Sequence variants of a nanobody against a family 25 carbohydrate-binding module

The nanobody covered a mixed surface of helix, strands and loops on its target, a carbohydrate binding module family 25 domain-containing protein from Bacillota. All structures and binding effects described here were computed, not measured.

Target sequence: MLRNSNNEYEQNGLSIQPATPHPNSTVKIAYHGLLAQSGAHGLYAHVGFGRDWNHAQDFKMTKKSNIYEADVPVLRADTLNIAFKDCADNWDNNSGRNYSFDIGH

Starting nanobody: DVQLVESGGGLVQAGGSLRLSCAASGFTLSDYNTYWGRQAPGKGREWVSGIFGGSNAPAYAKSVKGRFTISRDNAKNTLYLQMNNLKPEDTALYYCARVEGPYEDDIYWGQGTQVTVSS

In silico complex, binder last:
């Protein structure tokens, strides 16, 4: 169990640390969800900010044991939004809700 | 032309079992990754179980692992969800879906089949 992590989506295999992302900081994404369990080769976190997914980009994730991780810079916005994809164009977008975390001040 | 039709829902006592089916048409299930999701009353949609990739390894949300089993019958182009040891919190509309991108509009949905678990 990671201390000071946000576990809102733990049942779907996702947590971030620290619990509240802040602008100009870095968060660690830890993912063992839908795509990771399906034996996917190569995972990316598709990350964007705010309602319009501003500055969206993909971060290649590193597999450590059975968990995929990435360090992601946090921009100033209302929310940090995440979806996951693999090299075969499969997506985990949390049934269209994505994985969203409020960004602190 | 893509359609996903769920069936097999119903009312069941806690501890009971149900088997859901999702018949796909307009595409071949084995060429795509598909999953079961659910939406409980007053809550957002969440994925429950999927079967993806070349290995066809199943994935499960933590709350259902060990109780639910996903499978696919390629000859019938049908996805199944065997649900055992059902709990009242499993009450939801269950649907199957095909996802092609990060956004809500990238999802093909079934109509869903209602599962209601009484205590």
């Amino acid at each position: 169990m990671l201390r000071n992590s946000n576990n809102e989506y733990e049942q779907n295999g996702l947590s971030i640390q620290p619990a509240t992302p802040h602008p100009n900081s870095t968060v660690k994404i830890a993912y063992h969800g839908l795509l990771a369990q399906s034996g996917a080769h190569g995972l990316y976190a598709h990350v964007g900010f705010g309602r319009d997914w501003n500055h969206a980009q993909d971060f290649k994730m590193t597999k450590k044991s059975n968990i995929y991780e990435a360090d992601v810079p946090v921009l100033r916005a209302d929310t940090l939004n995440i979806a996951f994809k693999d090299c075969a164009d499969n997506w985990d977008n949390n049934s269209g809700r994505n994985y969203s975390f409020d960004i602190g001040h | 032309d893509v359609q996903l039709v769920e069936s097999g829902g119903g009312l069941v006592q806690a501890g009971g079992s149900l088997r859901l089916s999702c018949a796909a048409s307009g595409f071949t299930l084995s060429d795509y990754n598909t999953y079961w999701g659910r939406q409980a009353p007053g809550k957002g949609r969440e994925w429950v179980s999927g079967i993806f990739g070349g290995s066809n390894a199943p994935a499960y949300a933590k709350s259902v692992k060990g109780r639910f089993t996903i499978s696919r019958d390629n000859a019938k182009n049908t996805l199944y969800l065997q649900m055992n040891n059902l709990k009242p919190e499993d009450t939801a509309l269950y649907y199957c879906a095909r996802v092609e991108g990060p956004y809500e509009d990238d999802i093909y949905w079934g109509q869903g089949t209602q599962v209601t678990v009484s205590s």

Residues were numbered sequentially along each chain, without an antibody scheme. All edits were to the binder, and each variant was compared with the baseline, the best design up to that point.

Modeling suggested that Val99 to Met, Glu104 to Ser and Ile107 to Ser, all in CDR3, loosened binding. Ile107 had rested against target Ser95, whereas the other two only grazed the target. Loss of that packing may have mattered, but the variant could not be placed reliably.

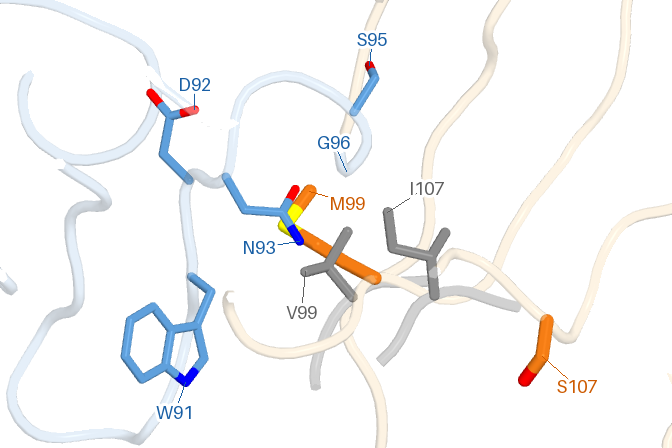
Val99 to Met and Ile107 to Ser near target Trp91, Asn93 and Ser95, with old side chains gray, new ones orange and target residues blue. Throughout, dashed lines are the polar contacts of just the one model drawn; a bond that most other predictions lack is treated as absent in the text.

Following Tyr35 to Lys in CDR1 and Tyr103 to Leu in CDR3, the nanobody was predicted to bind more weakly. Tyr35 had hydrogen-bonded to target Ser95, while Tyr103 had bonded to target His46 and lain against target Trp53. The new pose was uncertain, but leucine offers neither the ring nor the hydroxyl of tyrosine.

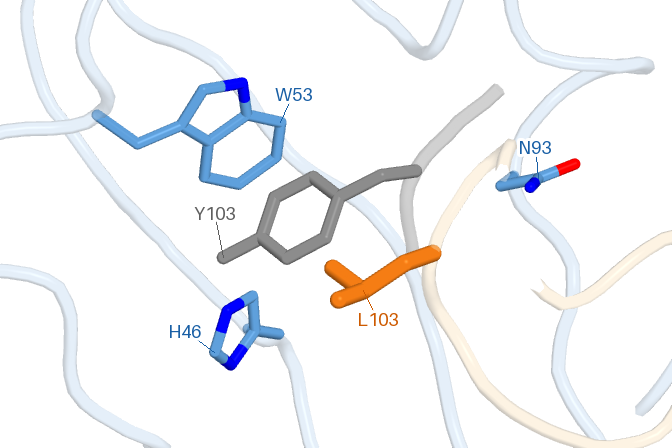
Tyr103 to Leu, overlaid on the earlier pose, with target His46, Trp53 and Asn93.

The computed effect of Asn33 to Leu in CDR1, Gly53 to Lys in CDR2 and Ile107 to Leu was a large improvement. Leu33 gave up a hydrogen bond to target Asn90 but still packed there. Where glycine had scarcely reached that asparagine, Lys53 bonded to it through the backbone and lay against target Asp89, whose negative charge may have suited lysine. Leu107 touched target Gly96 as well as Ser95. No edit could be credited alone, and all three entered the baseline.

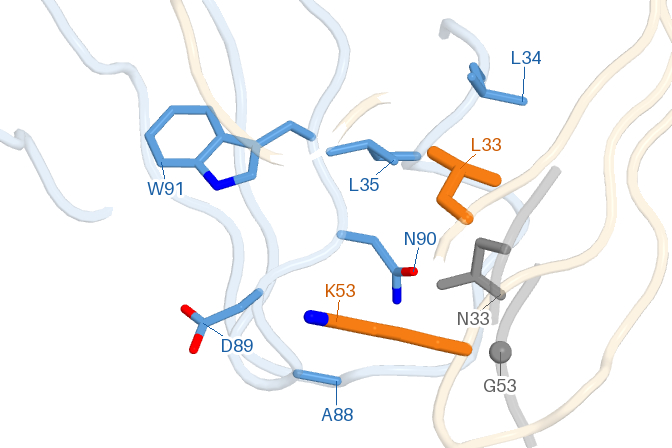
Asn33 to Leu and Gly53 to Lys with target Leu34, Asp89 and Asn90.

The variant with Leu33 to Phe and Leu107 to Ile was expected to bind more avidly than the baseline. Phe33 reached beyond target Asn90 to Leu34 and Trp91, suggesting that the larger ring better filled this partly hydrophobic site. The restored Ile107 packed against target Asn93 and Ser95, leaving Gly96. Although binder Tyr35 lost its hydrogen bond and Lys53 its contact with target Asp89, both edits were carried forward.

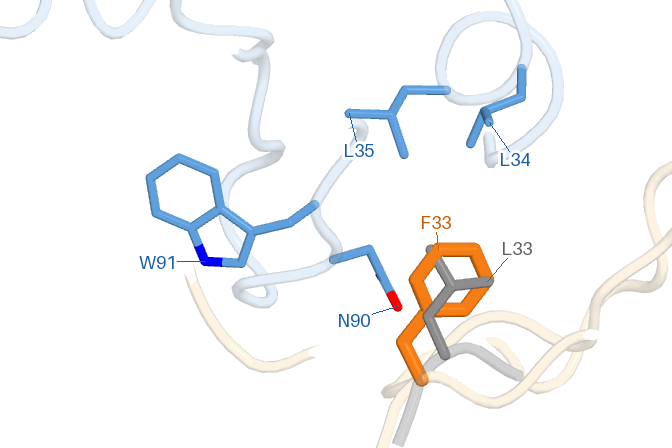
Leu33 to Phe with target Leu34, Asn90 and Trp91.

With Phe52 to Tyr in CDR2 and Glu100 to Ala and Pro102 to Ala in CDR3, predicted binding fell far below the baseline. Phe52 had nestled against target Leu34, Leu35, Gln37, Ser38 and Asn90, and Pro102 against target His46 and Trp91, while Glu100 was peripheral. No dependable pose emerged, but an added hydroxyl or a missing proline ring could have spoiled the fit.

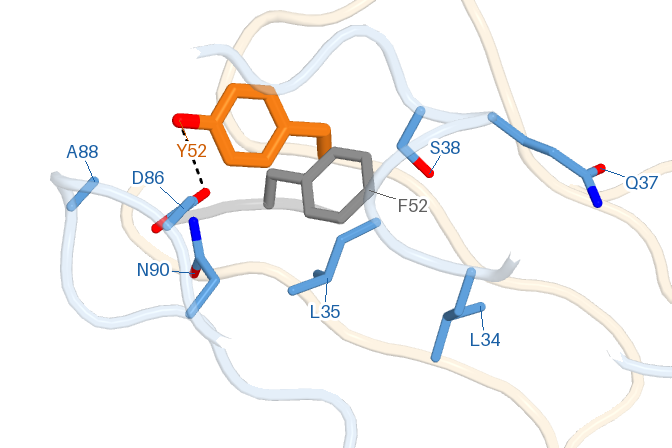
Phe52 to Tyr with target Leu34, Leu35, Ser38 and Asn90.

Modeling suggested that Ser55 to His in CDR2 and Pro102 to Tyr greatly loosened binding. Ser55 had only brushed target Ser38. Tyrosine may have been too bulky for the proline's place against target His46 and Trp91, although the new geometry was unresolved.

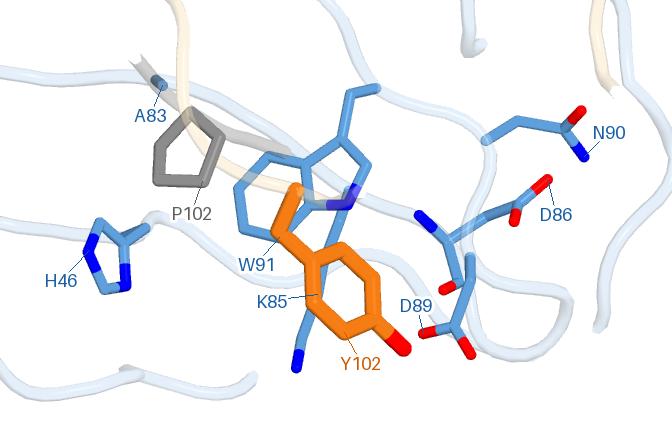
Pro102 to Tyr, overlaid on the earlier pose, with target His46 and Trp91.

Following Phe52 to Arg and the CDR3 edit Gly101 to Ser, predicted binding was much weaker. Arginine brought charge to a position that had faced the target's helical leucines, and serine added a side chain where the glycine backbone had bonded to target Asn93. Either could explain why no convincing complex was found.

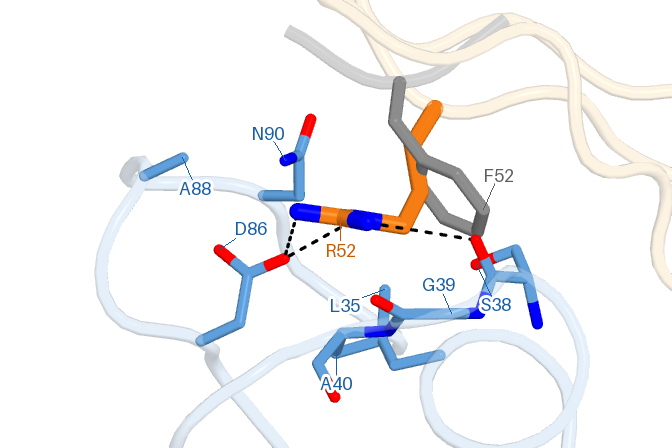
Phe52 to Arg with target Leu35, Ser38 and Asn90.

The computed effect of Gly101 to Glu and Tyr103 to Ala on binding was a large reduction. Both original residues had made backbone hydrogen bonds to target Asn93, and alanine removed the side chain that met target His46 and Trp53. The loop may have lost its seating, though its new contacts could not be assigned.

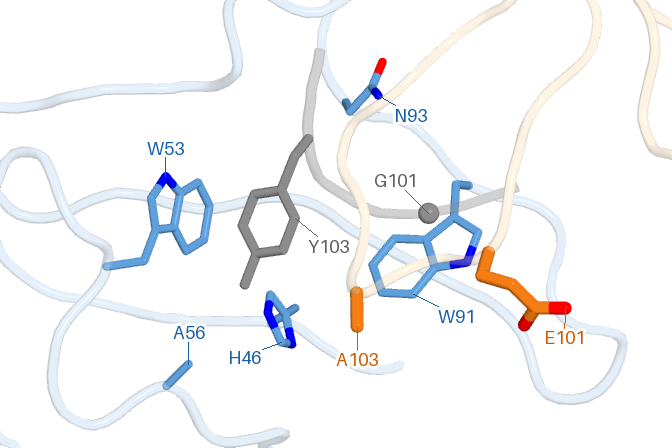
Tyr103 to Ala and Gly101 to Glu, overlaid on the earlier pose, with target His46, Trp53 and Asn93.

The variant with Phe33 to Leu, Phe52 to Thr and Glu104 to Tyr was expected to bind far less avidly. Leu33 no longer reached target Trp91, and Thr52 kept only target Ser38 and Asn90. Tyr104 lay against target Gly96 as glutamate had, so lost aromatic packing seemed the likelier cause.

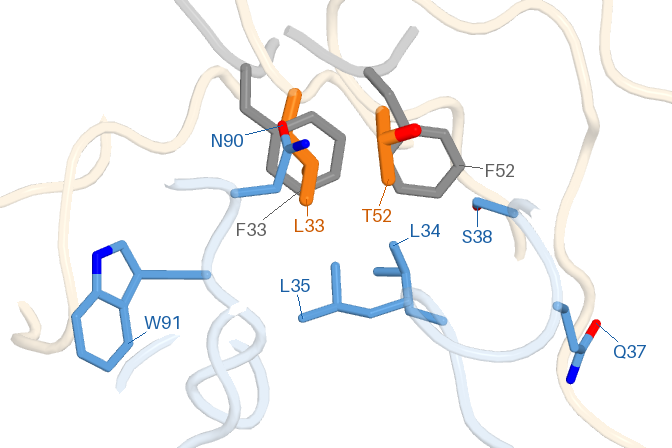
Phe52 to Thr and Phe33 to Leu with target Leu34, Leu35, Ser38 and Trp91.

With Lys53 to Gln and Ile107 to Gln in place, the binder was predicted to underperform the baseline. Gln53 kept the backbone bond to target Asn90, and Gln107 traded packing against target Asn93 for a hydrogen bond while touching target Ser95 and Gly96. That bond may not have offset losses elsewhere, between binder Tyr60 and target Gln37 and between binder Glu104 and target Gly96.

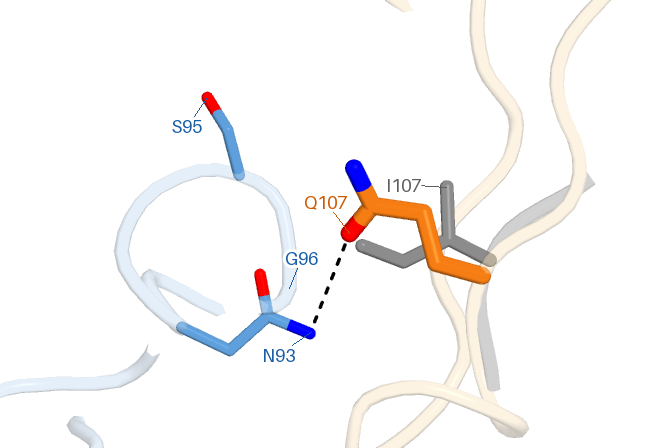
Ile107 to Gln with target Asn93, Ser95 and Gly96.

The modeled complex suggested that Val99 to Phe, Glu104 to Asn and Ile107 to Glu loosened binding sharply. Phe99 gained packing against target Trp91 and Asn93, but Asn104 drew back from target Gly96. Glu107 hydrogen-bonded to target Asn93 without isoleucine's packing, and binder Arg45 and Trp109 ceased to pack against target Ser95. A charged group may have been costly to bury against this loop.

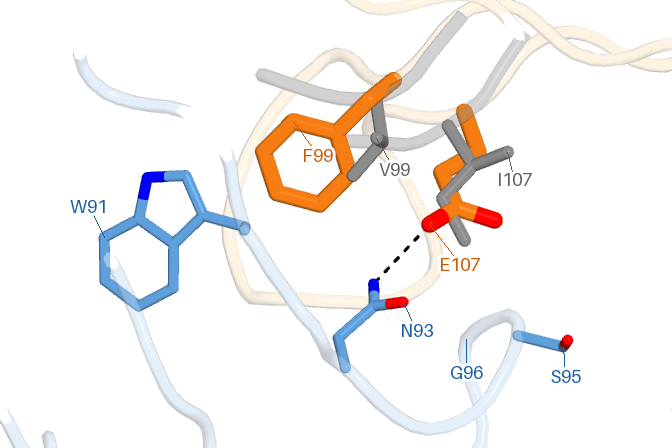
Ile107 to Glu and Val99 to Phe with target Trp91, Asn93 and Ser95.

Following Phe33 to Gly, Lys53 to Thr and Pro102 to Phe, the nanobody was predicted to bind much more weakly. Glycine removed the ring that had spanned target Leu34, Asn90 and Trp91, while phenylalanine may have crowded the proline's site. Without a reliable pose, the fate of the backbone bond at position 53 was unknown.

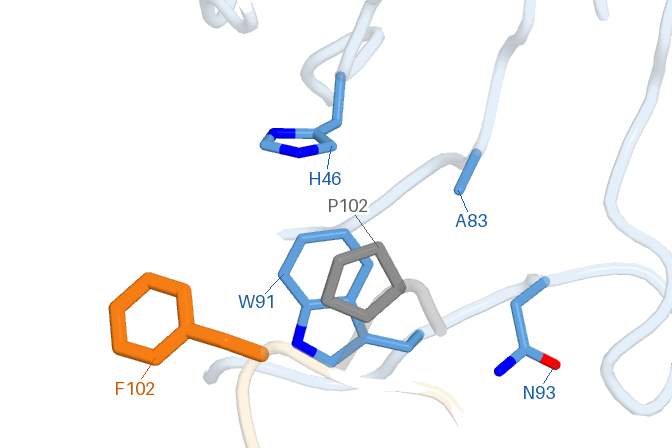
Pro102 to Phe, overlaid on the earlier pose, with target His46, Ala83 and Trp91.

The computed effect of Phe52 to Ser and Glu100 to Ile was a large reduction in binding. Ser52 retained only a glancing contact with target Ser38, and neighboring Lys53 lost its bond to target Asn90. Ile100 stayed as marginal to target Trp91 as glutamate had been, pointing to the missing ring as the probable cause.

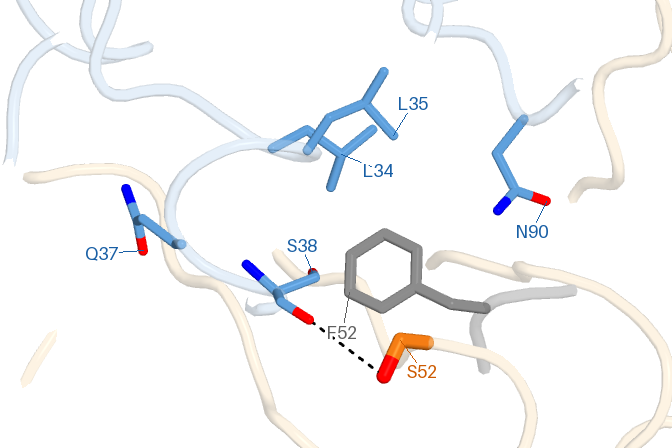
Phe52 to Ser with target Leu34, Leu35, Gln37 and Ser38.

The variant with Lys53 to Ala, Tyr103 to Trp and Glu104 to Leu was expected to bind far less avidly. Tryptophan is larger than tyrosine and lacks the hydroxyl suited to target His46. The complex was too uncertain to separate this from changes at target Asn90 and Gly96, which the other two positions had contacted.

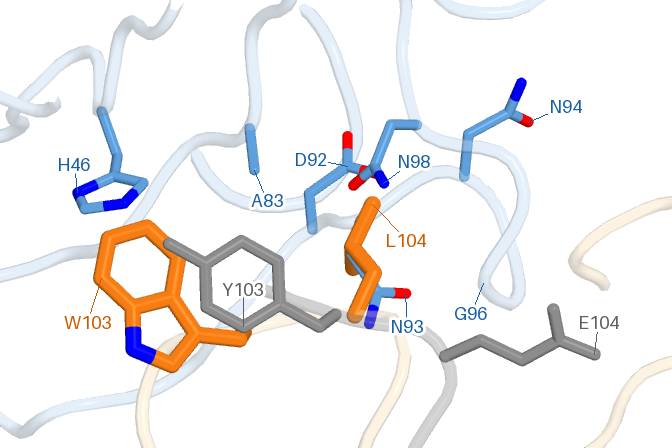
Tyr103 to Trp and Glu104 to Leu, overlaid on the earlier pose, with target His46, Asn93 and Gly96.

With Gly101 to Asp, Pro102 to Glu and Tyr103 to Gly in place, the binder fell far short of the baseline in predicted binding. The segment that had fitted against target His46, Trp53 and Trp91 lost both rings and gained two negative charges, probably a poor match for that aromatic surface. No trustworthy pose resulted.

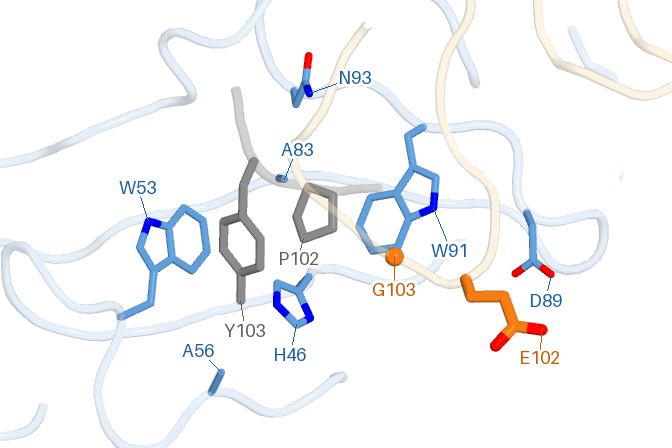
Pro102 to Glu and Tyr103 to Gly, overlaid on the earlier pose, with target His46, Trp53 and Trp91.

Modeling suggested that Gly101 to Ala and Pro102 to Leu greatly loosened binding. Even these nonpolar replacements left the complex poorly defined. Glycine and proline have unusual backbone preferences, and may have shaped the loop to meet target Asn93 and Trp91.

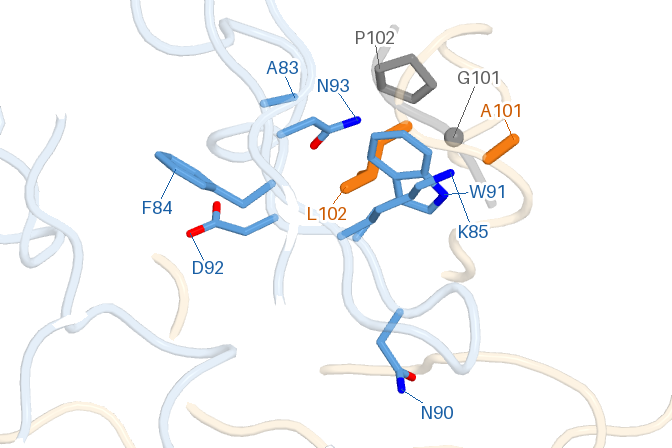
Pro102 to Leu and Gly101 to Ala, overlaid on the earlier pose, with target Ala83, Trp91 and Asn93.

Following Gly101 to Ser and Glu104 to Gly, predicted binding was much weaker. The binder shifted, and the two positions, formerly against target Asn93 and Gly96 respectively, made no lasting contact. Binder Tyr103 lost its backbone bond to target Asn93 and Ile107 its packing there, consistent with a displaced CDR3.

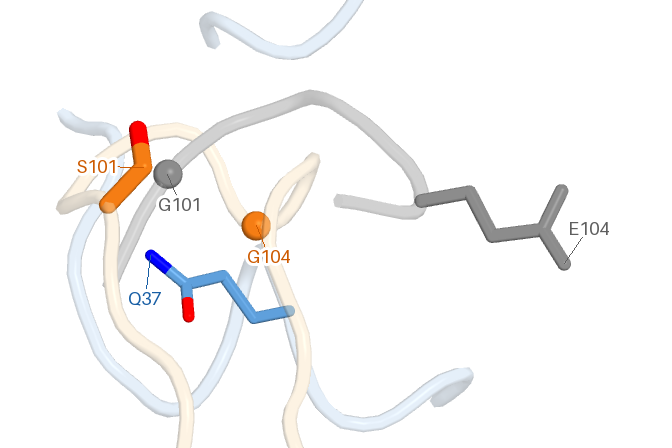
Gly101 to Ser and Glu104 to Gly, with the earlier binder overlaid on the new pose and target Gln37 drawn.

The computed effect of Phe33 to Trp, Lys53 to Leu and Gly101 to Phe on binding was a large reduction. Added bulk may have overfilled the site between target Leu34 and Trp91, or disturbed the backbone bonds to target Asn90 and Asn93. The model gave no firm pose to distinguish these possibilities.

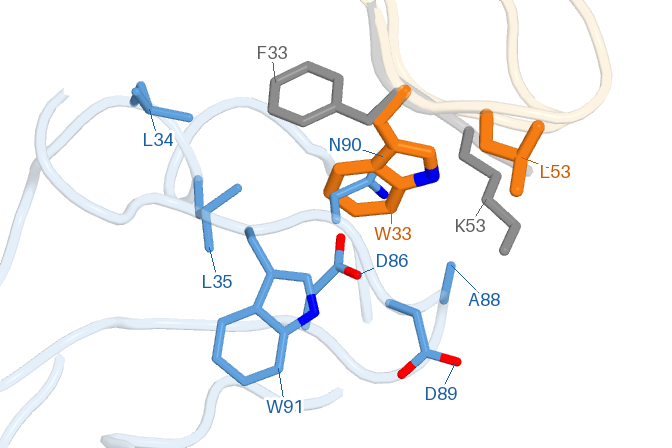
Phe33 to Trp and Lys53 to Leu, overlaid on the earlier pose, with target Leu34, Asp89, Asn90 and Trp91.

The best design overall was the fourth variant, which differed from the start by Asn33 to Phe and Gly53 to Lys and was predicted to bind far better.

Final nanobody: DVQLVESGGGLVQAGGSLRLSCAASGFTLSDYFTYWGRQAPGKGREWVSGIFKGSNAPAYAKSVKGRFTISRDNAKNTLYLQMNNLKPEDTALYYCARVEGPYEDDIYWGQGTQVTVSS

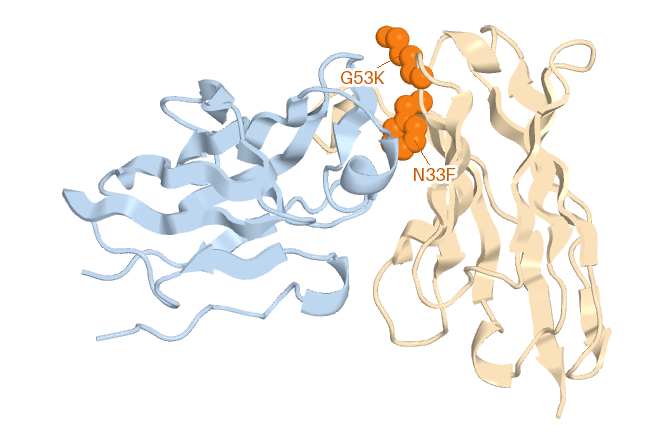
The final complex, with the target pale blue, the binder pale orange and side chains that differ from the start as orange spheres.

Taken together, the predictions favored phenylalanine at binder positions 33 and 52, covering the target's helical leucines, Asn90 and Trp91, with Lys53 bonding through its backbone to target Asn90. In CDR3 they favored Gly101, Pro102 and Tyr103 against target His46, Trp53, Trp91 and Asn93, and a branched hydrophobic residue at 107 beside target Ser95. Framework residues Arg45, Trp47, Ala59, Tyr60 and Trp109 extended the interface. Because edits always came in groups, individual contributions remained inferences. The predictions nevertheless consistently disfavored variants that replaced Phe52, put a polar or charged residue at 107, or altered any of Gly101, Pro102 and Tyr103.